Substitutions in a nanobody against a DUF6922 domain

The binder covered a mostly helical surface of a DUF6922 domain-containing protein from Chloroflexota, where aromatic and aliphatic side chains lay alongside several charged ones. All structures and binding outcomes here were computed, and would need confirming by experiment.

Target: MRDEASDAEIPISTCWLFPEYNFDLMTAEEFFPVIVERILNRGSWAEIRWLLNRYERERIAAWVQRHGYRRLDKRALHYWCWMLGIQAVHKPPWEIESQAIQ

Starting nanobody: QVQLQESGGGLVQAGGSLRLSCAGSGRTSSIIGMAWFRQAPGKEREFVSSIPLGGGITVYRDSVKGRFTIARDNAANAVYLQMNSLKPEDTAVYYCAAKLGMDSPPYWGQGTQVTVSS

Modelled complex:
């Protein structure tokens, strides 16, 4: 949705977040993971508000819990875990115990 | 810096209602989100509800959905938690919290006791 009068499926103001995609062909339902990732990381508050209204909050929280450690920057991860009530996020085994070093 | 003061806690019978208030003072214009947490004796502090920046969006833990309502009054720099259909398991100290930076620790109020008798 480009503005309040537009019926665009995804706000056109976000188009630069998706340079590897044809924005005109993206759908909110099929592109949920990348849309959540890019908007939670770098979206404006208006775009974040759209995101949280477009998808169920539980679905967004589940994505953050499963993928946020790898996909969100540290500041966004900290903020959204706190705001969504997420106590623990999934971490790859190699991040937990220096098993990936050496 | 921000100071937060909770009020409205007390003793209530199961099925009853309470309304918690949290008044903010100081640099409240920098707040980017507010939340309620609670902690029962011997348990970890747990998320109850939040309002991210801008208002109009509310988040609840599953066990309180439909019973609790969070609301923010930006003009009063306050957040409220309306708690209906209270259960003994809602007994806890309730803390108001505010975020001023995405990577910064939150500011916490002193807490207000809510006790729900069966």
């Amino acid at each position: 949705m480009r503005d309040e009068a537009s019926d665009a499926e995804i706000p056109i103001s976000t188009c630069w977040l998706f340079p590897e995609y044809n924005f005109d062909l993206m759908t909110a339902e099929e592109f949920f993971p990348v849309i959540v990732e890019r908007i939670l990381n770098r979206g404006s508050w208006a775009e974040i508000r759209w995101l949280l209204n477009r998808y169920e909050r539980e679905r967004i929280a589940a994505w953050v819990q499963r993928h946020g450690y790898r996909r969100l920057d540290k500041r966004a991860l900290h903020y959204w875990c706190w705001m969504l009530g997420i106590q623990a996020v999934h971490k790859p085994p190699w991040e937990i115990e220096s098993q990936a070093i050496q | 810096q921000v100071q937060l003061q909770e009020s409205g806690g007390g003793l209530v019978q199961a099925g009853g209602s309470l309304r918690l208030s949290c008044a903010g003072s100081g640099r409240t214009s920098s707040i980017i989100g507010m939340a309620w947490f609670r902690q029962a004796p011997g348990k970890e502090r747990e998320f109850v509800s939040s309002i991210p920046l801008g208002g109009g969006i509310t988040v609840y833990r599953d066990s309180v959905k439909g019973r609790f309502t969070i609301a923010r009054d930006n003009a009063a720099n306050a957040v409220y938690l309306q708690m209906n259909s209270l259960k003994p398991e809602d007994t806890a100290v309730y803390y108001c919290a505010a975020k001023l930076g995405m990577d910064s620790p939150p500011y916490w109020g002193q807490g207000t006791q809510v006790t729900v008798s069966s």

Residues are numbered sequentially along each chain, without an antibody numbering scheme. Every substitution was made in the binder, on the best design so far, called the baseline.

Step 1 was G55L, at a CDR2 glycine that only grazed target R49. For this variant we would expect binding far weaker than the baseline's. No reliable pose emerged, suggesting that the loop needed glycine's small size or its backbone freedom.

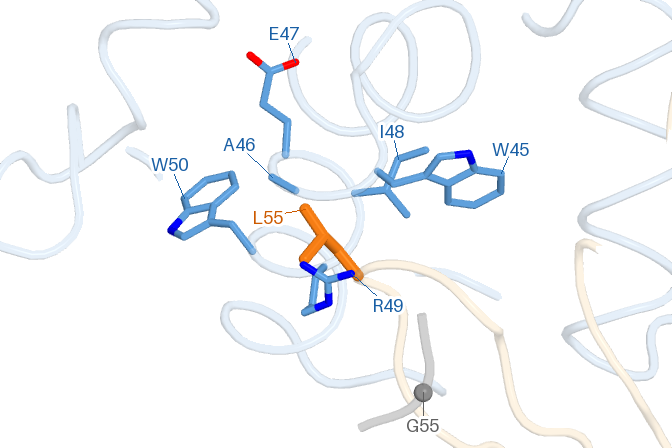
G55L overlaid on the earlier pose near target W45, R49 and W50, with the old side chain gray, the new one orange and target residues blue. In every panel, a dashed line is a polar contact in that particular model; the text goes by what most predictions agree on, which may be fewer bonds.

Step 2 combined G33R/P52D/D103E. G33 in CDR1 lightly touched target Y79, W82 and M83, P52 in CDR2 packed against target W80 and M83, and D103 in CDR3 lay against target R75. Introducing the three brought a large decline in predicted binding. The complex could not be modelled with confidence. New charges beside hydrophobic residues may have been costly, though no substitution was isolated.

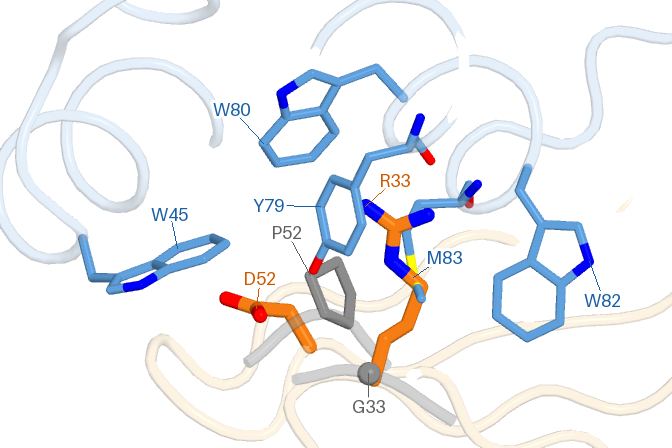
G33R/P52D overlaid on the earlier pose, with target Y79, W80, W82 and M83.

Step 3, G33L/G55A/V59N, changed both of those glycines and a CDR2 valine resting on target L84. In this binder, the set was predicted to impair binding severely. Again the pose was uncertain. Asparagine would suit a leucine neighbor poorly, but crowding at either glycine was also plausible.

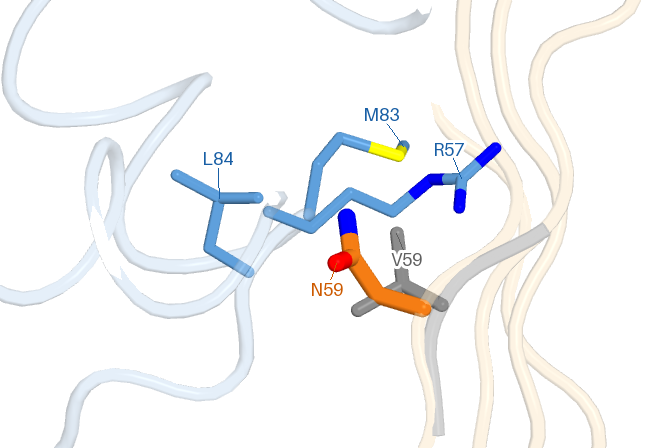
V59N overlaid on the earlier pose, with target R57, M83 and L84.

Step 4, G33W/L53F, put aromatic rings at the CDR1 glycine and at a CDR2 leucine that packed against target W45. The computed verdict was a large loss. With no dependable pose to inspect, excess bulk at either site was only a possible cause.

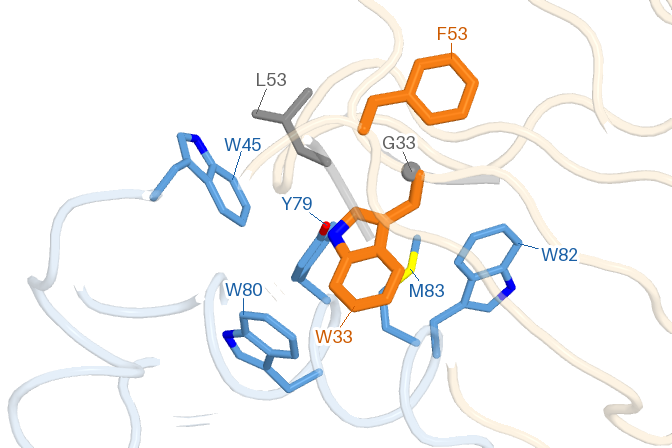
G33W/L53F overlaid on the earlier pose, with target W45, Y79, W82 and M83.

Step 5 was P52L/G54Q in CDR2, where the proline touched target W80 and M83 and the glycine brushed target R49. The pair was predicted to favor complex formation, and became the baseline. Binder L52 packed against target W45 and M83, and Q54 also reached W45. Binder L53 left that tryptophan, while F47 lost target M83 and A97 lost target W82. Better coverage of W45, or a loop freed from proline's constraint, may have outweighed those losses.

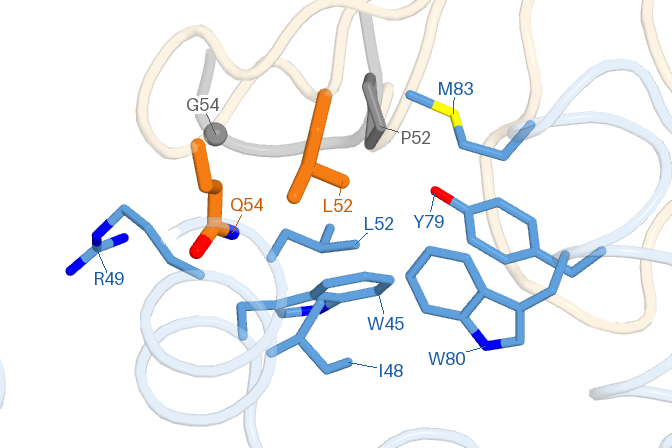
P52L/G54Q with target W45, R49, W80 and M83.

Step 6 combined I51F/D103Q/P106I. I51 in CDR2 scarcely met target M83, D103 lay against target R75, and P106 in CDR3 rested on target W82. We would expect this variant to bind much more weakly than the baseline. F51 remained marginal, Q103 stayed on R75, I106 touched target H78 as well as W82, and binder A97 regained W82. These contacts did not explain the drop, although removing a negative charge beside an arginine may have contributed.

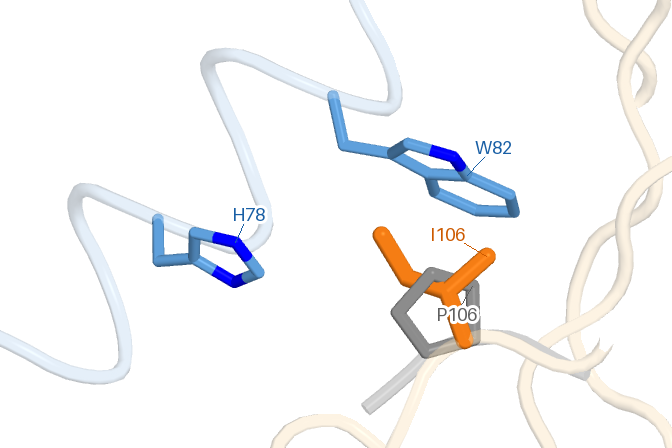
P106I with target H78 and W82.

Step 7 was I57L, at a CDR2 isoleucine lying across target R49, L52 and R57. The swap produced a decline in predicted binding. Leucine kept target L52 and R57 but lost R49. Since the two side chains are isomers, shape probably mattered more than hydrophobicity alone.

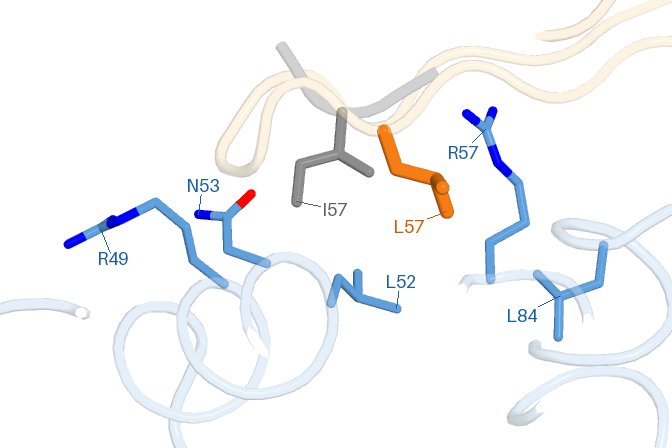
I57L with target R49, L52, N53 and R57.

Step 8, Q54G/G55D/I57T, replaced the glutamine on target W45, the glycine near target R49 and the same isoleucine. Together they were predicted to impair binding heavily. No convincing pose was found. Losing glycine at 55 and nonpolar surface at 57 were both plausible causes, given steps 1 and 7.

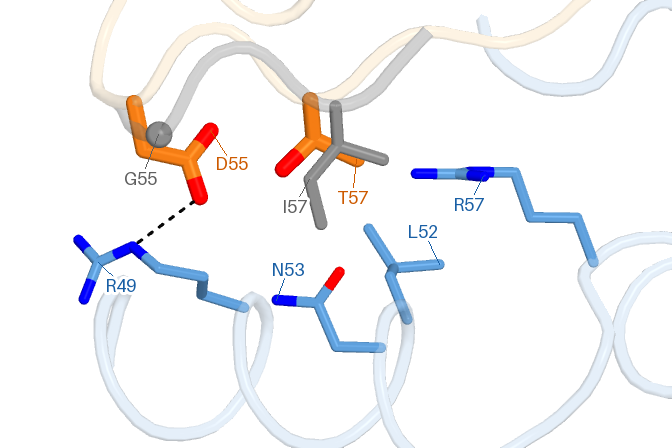
G55D/I57T with target R49, L52, N53 and R57.

Step 9 was S50I. This CDR2 serine sat against target M83 and hydrogen-bonded to its backbone. The prediction came out as a large loss. The binder had no well-defined placement, likely because isoleucine removed the hydroxyl and added bulk where the chains approached closely.

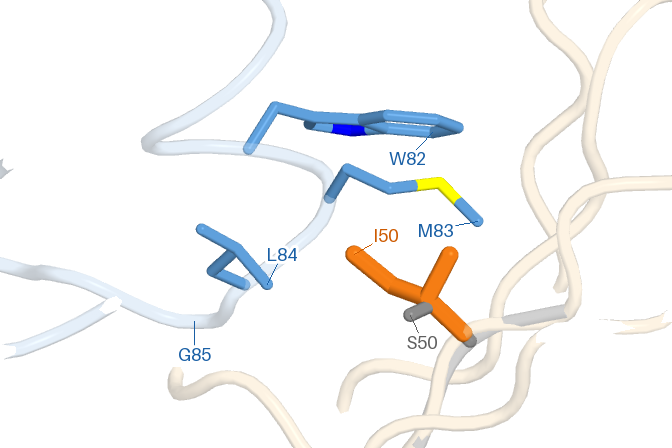
S50I overlaid on the earlier pose, with target W82, M83, L84 and G85.

Step 10, S50W/M102F, changed that serine along with a CDR3 methionine nestled among target W45, R75, Y79 and W80. The pair was predicted to disfavor complex formation strongly. It gave no trustworthy pose. Losing the serine could have been enough, so phenylalanine at 102 could not be judged separately.

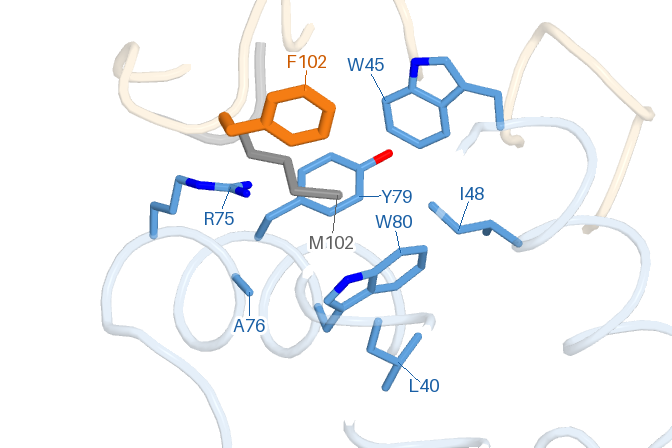
M102F overlaid on the earlier pose, with target W45, R75, Y79 and W80.

Step 11 was I57M/A97L, at the isoleucine on target R49, L52 and R57 and a CDR3 alanine just touching target W82. Here we would expect binding well below the baseline's. Methionine lost R49, as leucine had, while binder L97 packed against W82. The poorer fit at 57 may have been compounded by crowding at 97.

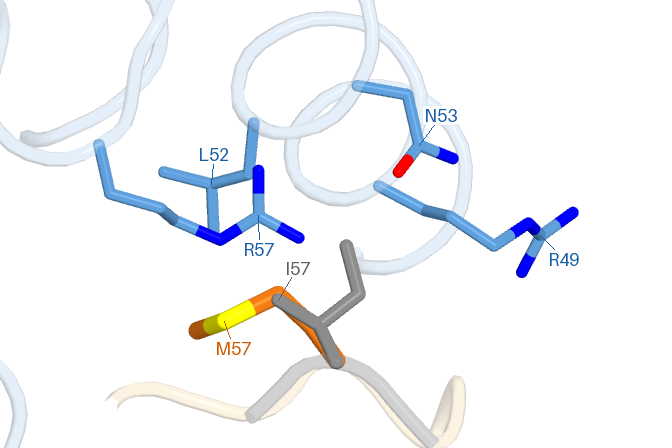
I57M with target R49, L52, N53 and R57.

Step 12, Q54G/M102I, altered two residues touching target W45, with the methionine also contacting target R75, Y79 and W80. The result was a steep fall in predicted binding. G54 made no consistent contact, and I102 kept R75 and Y79 but reached neither tryptophan. A shorter, branched side chain probably lacked methionine's reach, although both substitutions removed contact with W45.

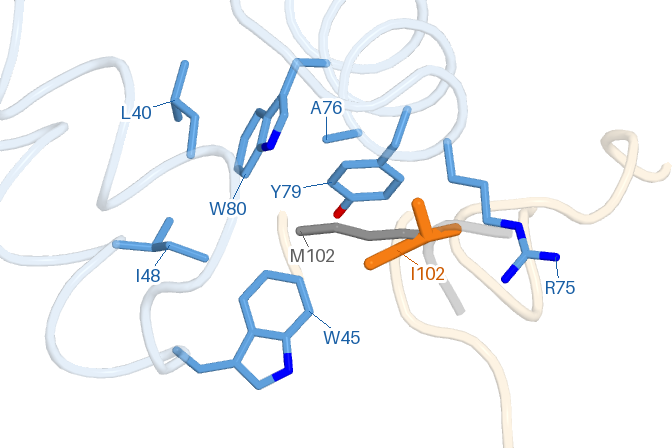
M102I with target W45, R75, Y79 and W80.

Step 13 was G33T, at the CDR1 glycine that now skimmed target Y79 and W82. In this binder, it was predicted to improve binding, and it was carried forward. T33 hydrogen-bonded to Y79 and packed against target Y79, W82 and M83. Binder M102 gained target A76, and D103 formed a salt bridge with target R75. Meanwhile binder I32, L52 and Q54 lost packing on target Y79, M83 and W45, respectively. Threonine apparently suited a small space with a polar partner. Arginine, leucine and tryptophan may have been too large, but were only tried alongside other changes.

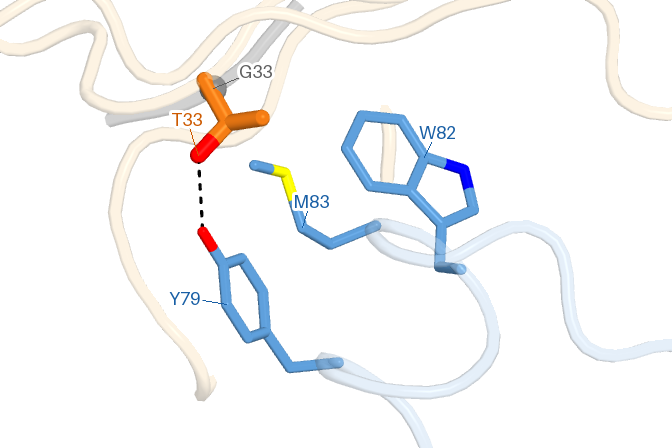
G33T with target Y79, W82 and M83.

Step 14 combined M34T/L53I/Q54G. Neither M34 in CDR1 nor L53 touched the target consistently, and Q54 now lay against target R49. The computed verdict was a gain, making this the baseline. T34 still had no stable contact and G54 only brushed R49, but the backbones of binder I53 and G55 hydrogen-bonded to target R49 and N53, respectively. Binder V59 gained packing on target M83 as S50 lost it. CDR2 seemed to have settled into a better position, though no single substitution could take the credit. Q54G's presence here suggested that its partners mattered more in steps 8 and 12.

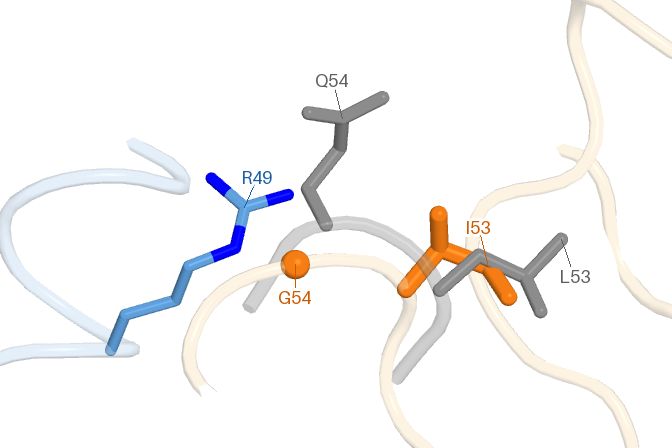
L53I/Q54G with target R49.

Step 15 was I53V, at the residue whose backbone bonded to target R49. It was predicted to leave complex formation about the same, so isoleucine stayed. Valine kept the hydrogen bond, while binder A97 lost its packing on target W82. A bond made through the backbone presumably had no need of the extra carbon.

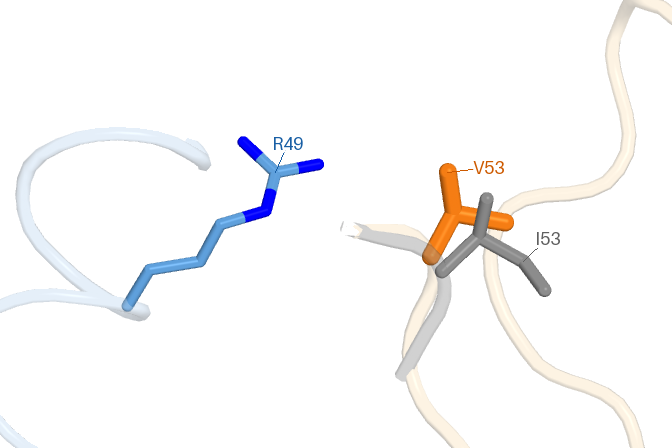
I53V with target R49.

Step 16 was I57T/G101E/P106S. I57 lay against target R49, L52 and N53, G101 in CDR3 grazed target W45 and Y79, and P106 rested on target W82. For this variant we would expect far weaker binding than the baseline's. Its pose was unreliable. All three substitutions put polar groups beside hydrophobic surface, which may have undermined the packing.

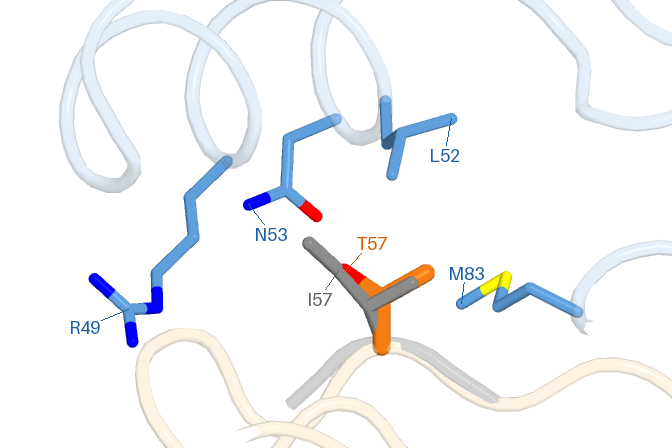
I57T overlaid on the earlier pose, with target R49, L52, N53 and M83.

Step 17 combined S50N/G55L/P106T. S50 bonded to the backbone of target M83, the G55 backbone bonded to target N53, and P106 touched target W82. These changes brought a sharp decline in predicted binding. No credible pose remained. G55L had been damaging alone in step 1, so whether asparagine could stand in for serine stayed unresolved.

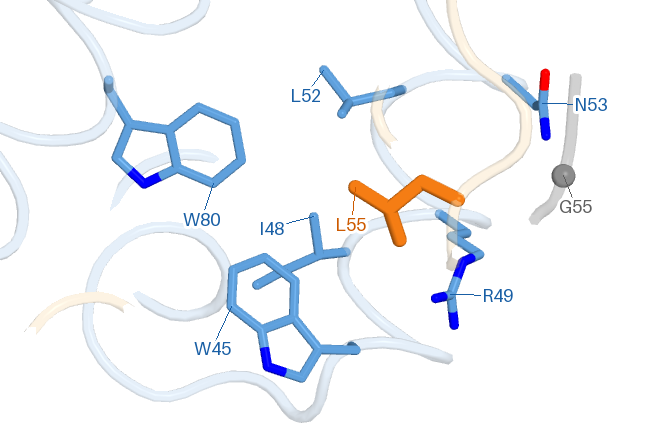
G55L overlaid on the earlier pose, with target W45, R49, L52 and N53.

The best design came from step 14. It differed from the start by G33T/M34T/P52L/L53I, with position 54 back to glycine. It was predicted to bind far better than the starting nanobody, with a confidently modelled interface.

Final nanobody: QVQLQESGGGLVQAGGSLRLSCAGSGRTSSIITTAWFRQAPGKEREFVSSILIGGGITVYRDSVKGRFTIARDNAANAVYLQMNSLKPEDTAVYYCAAKLGMDSPPYWGQGTQVTVSS

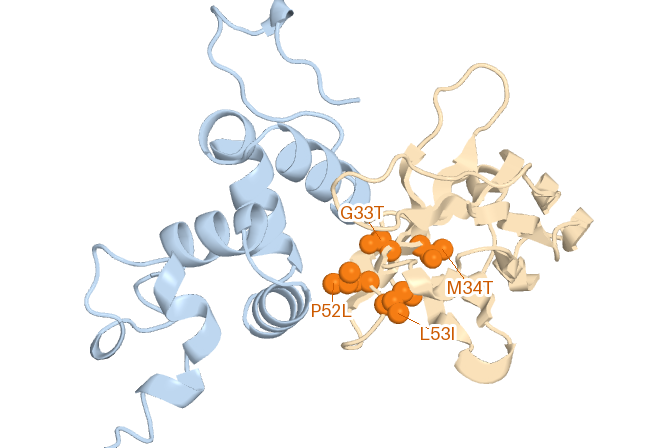
The final complex, with the target pale blue, the binder pale orange and side chains that differ from the start shown as orange spheres.

On this target, the predictions favored close, mostly nonpolar coverage of the aromatic residues and their neighbors. Target W82 was surrounded by binder T33, A35, F37, A97, K99 and P106, while target M83 and L84 were covered by binder F47 and V59. Target W45 met binder I32, L52 and M102, whose long, flexible side chain also reached target A76, Y79 and W80. Against target R49, L52 and N53, isoleucine was preferred at binder position 57.

The favored polar contacts came from small hydroxyl side chains, with binder T33 bonding to target Y79 and S50 to the backbone of target M83, and from the CDR2 backbone. There, position 53 accepted isoleucine or valine, and position 55 did best as glycine. Salt bridges joined binder D103 to target R75 and framework K65 to target E58, though neither was tested in isolation. The predictions argued most directly against replacing binder S50, G55 or I57. With less certainty, since the evidence came from combined substitutions, they also argued against large side chains at 33, shortening M102 and adding polar groups against the hydrophobic patch.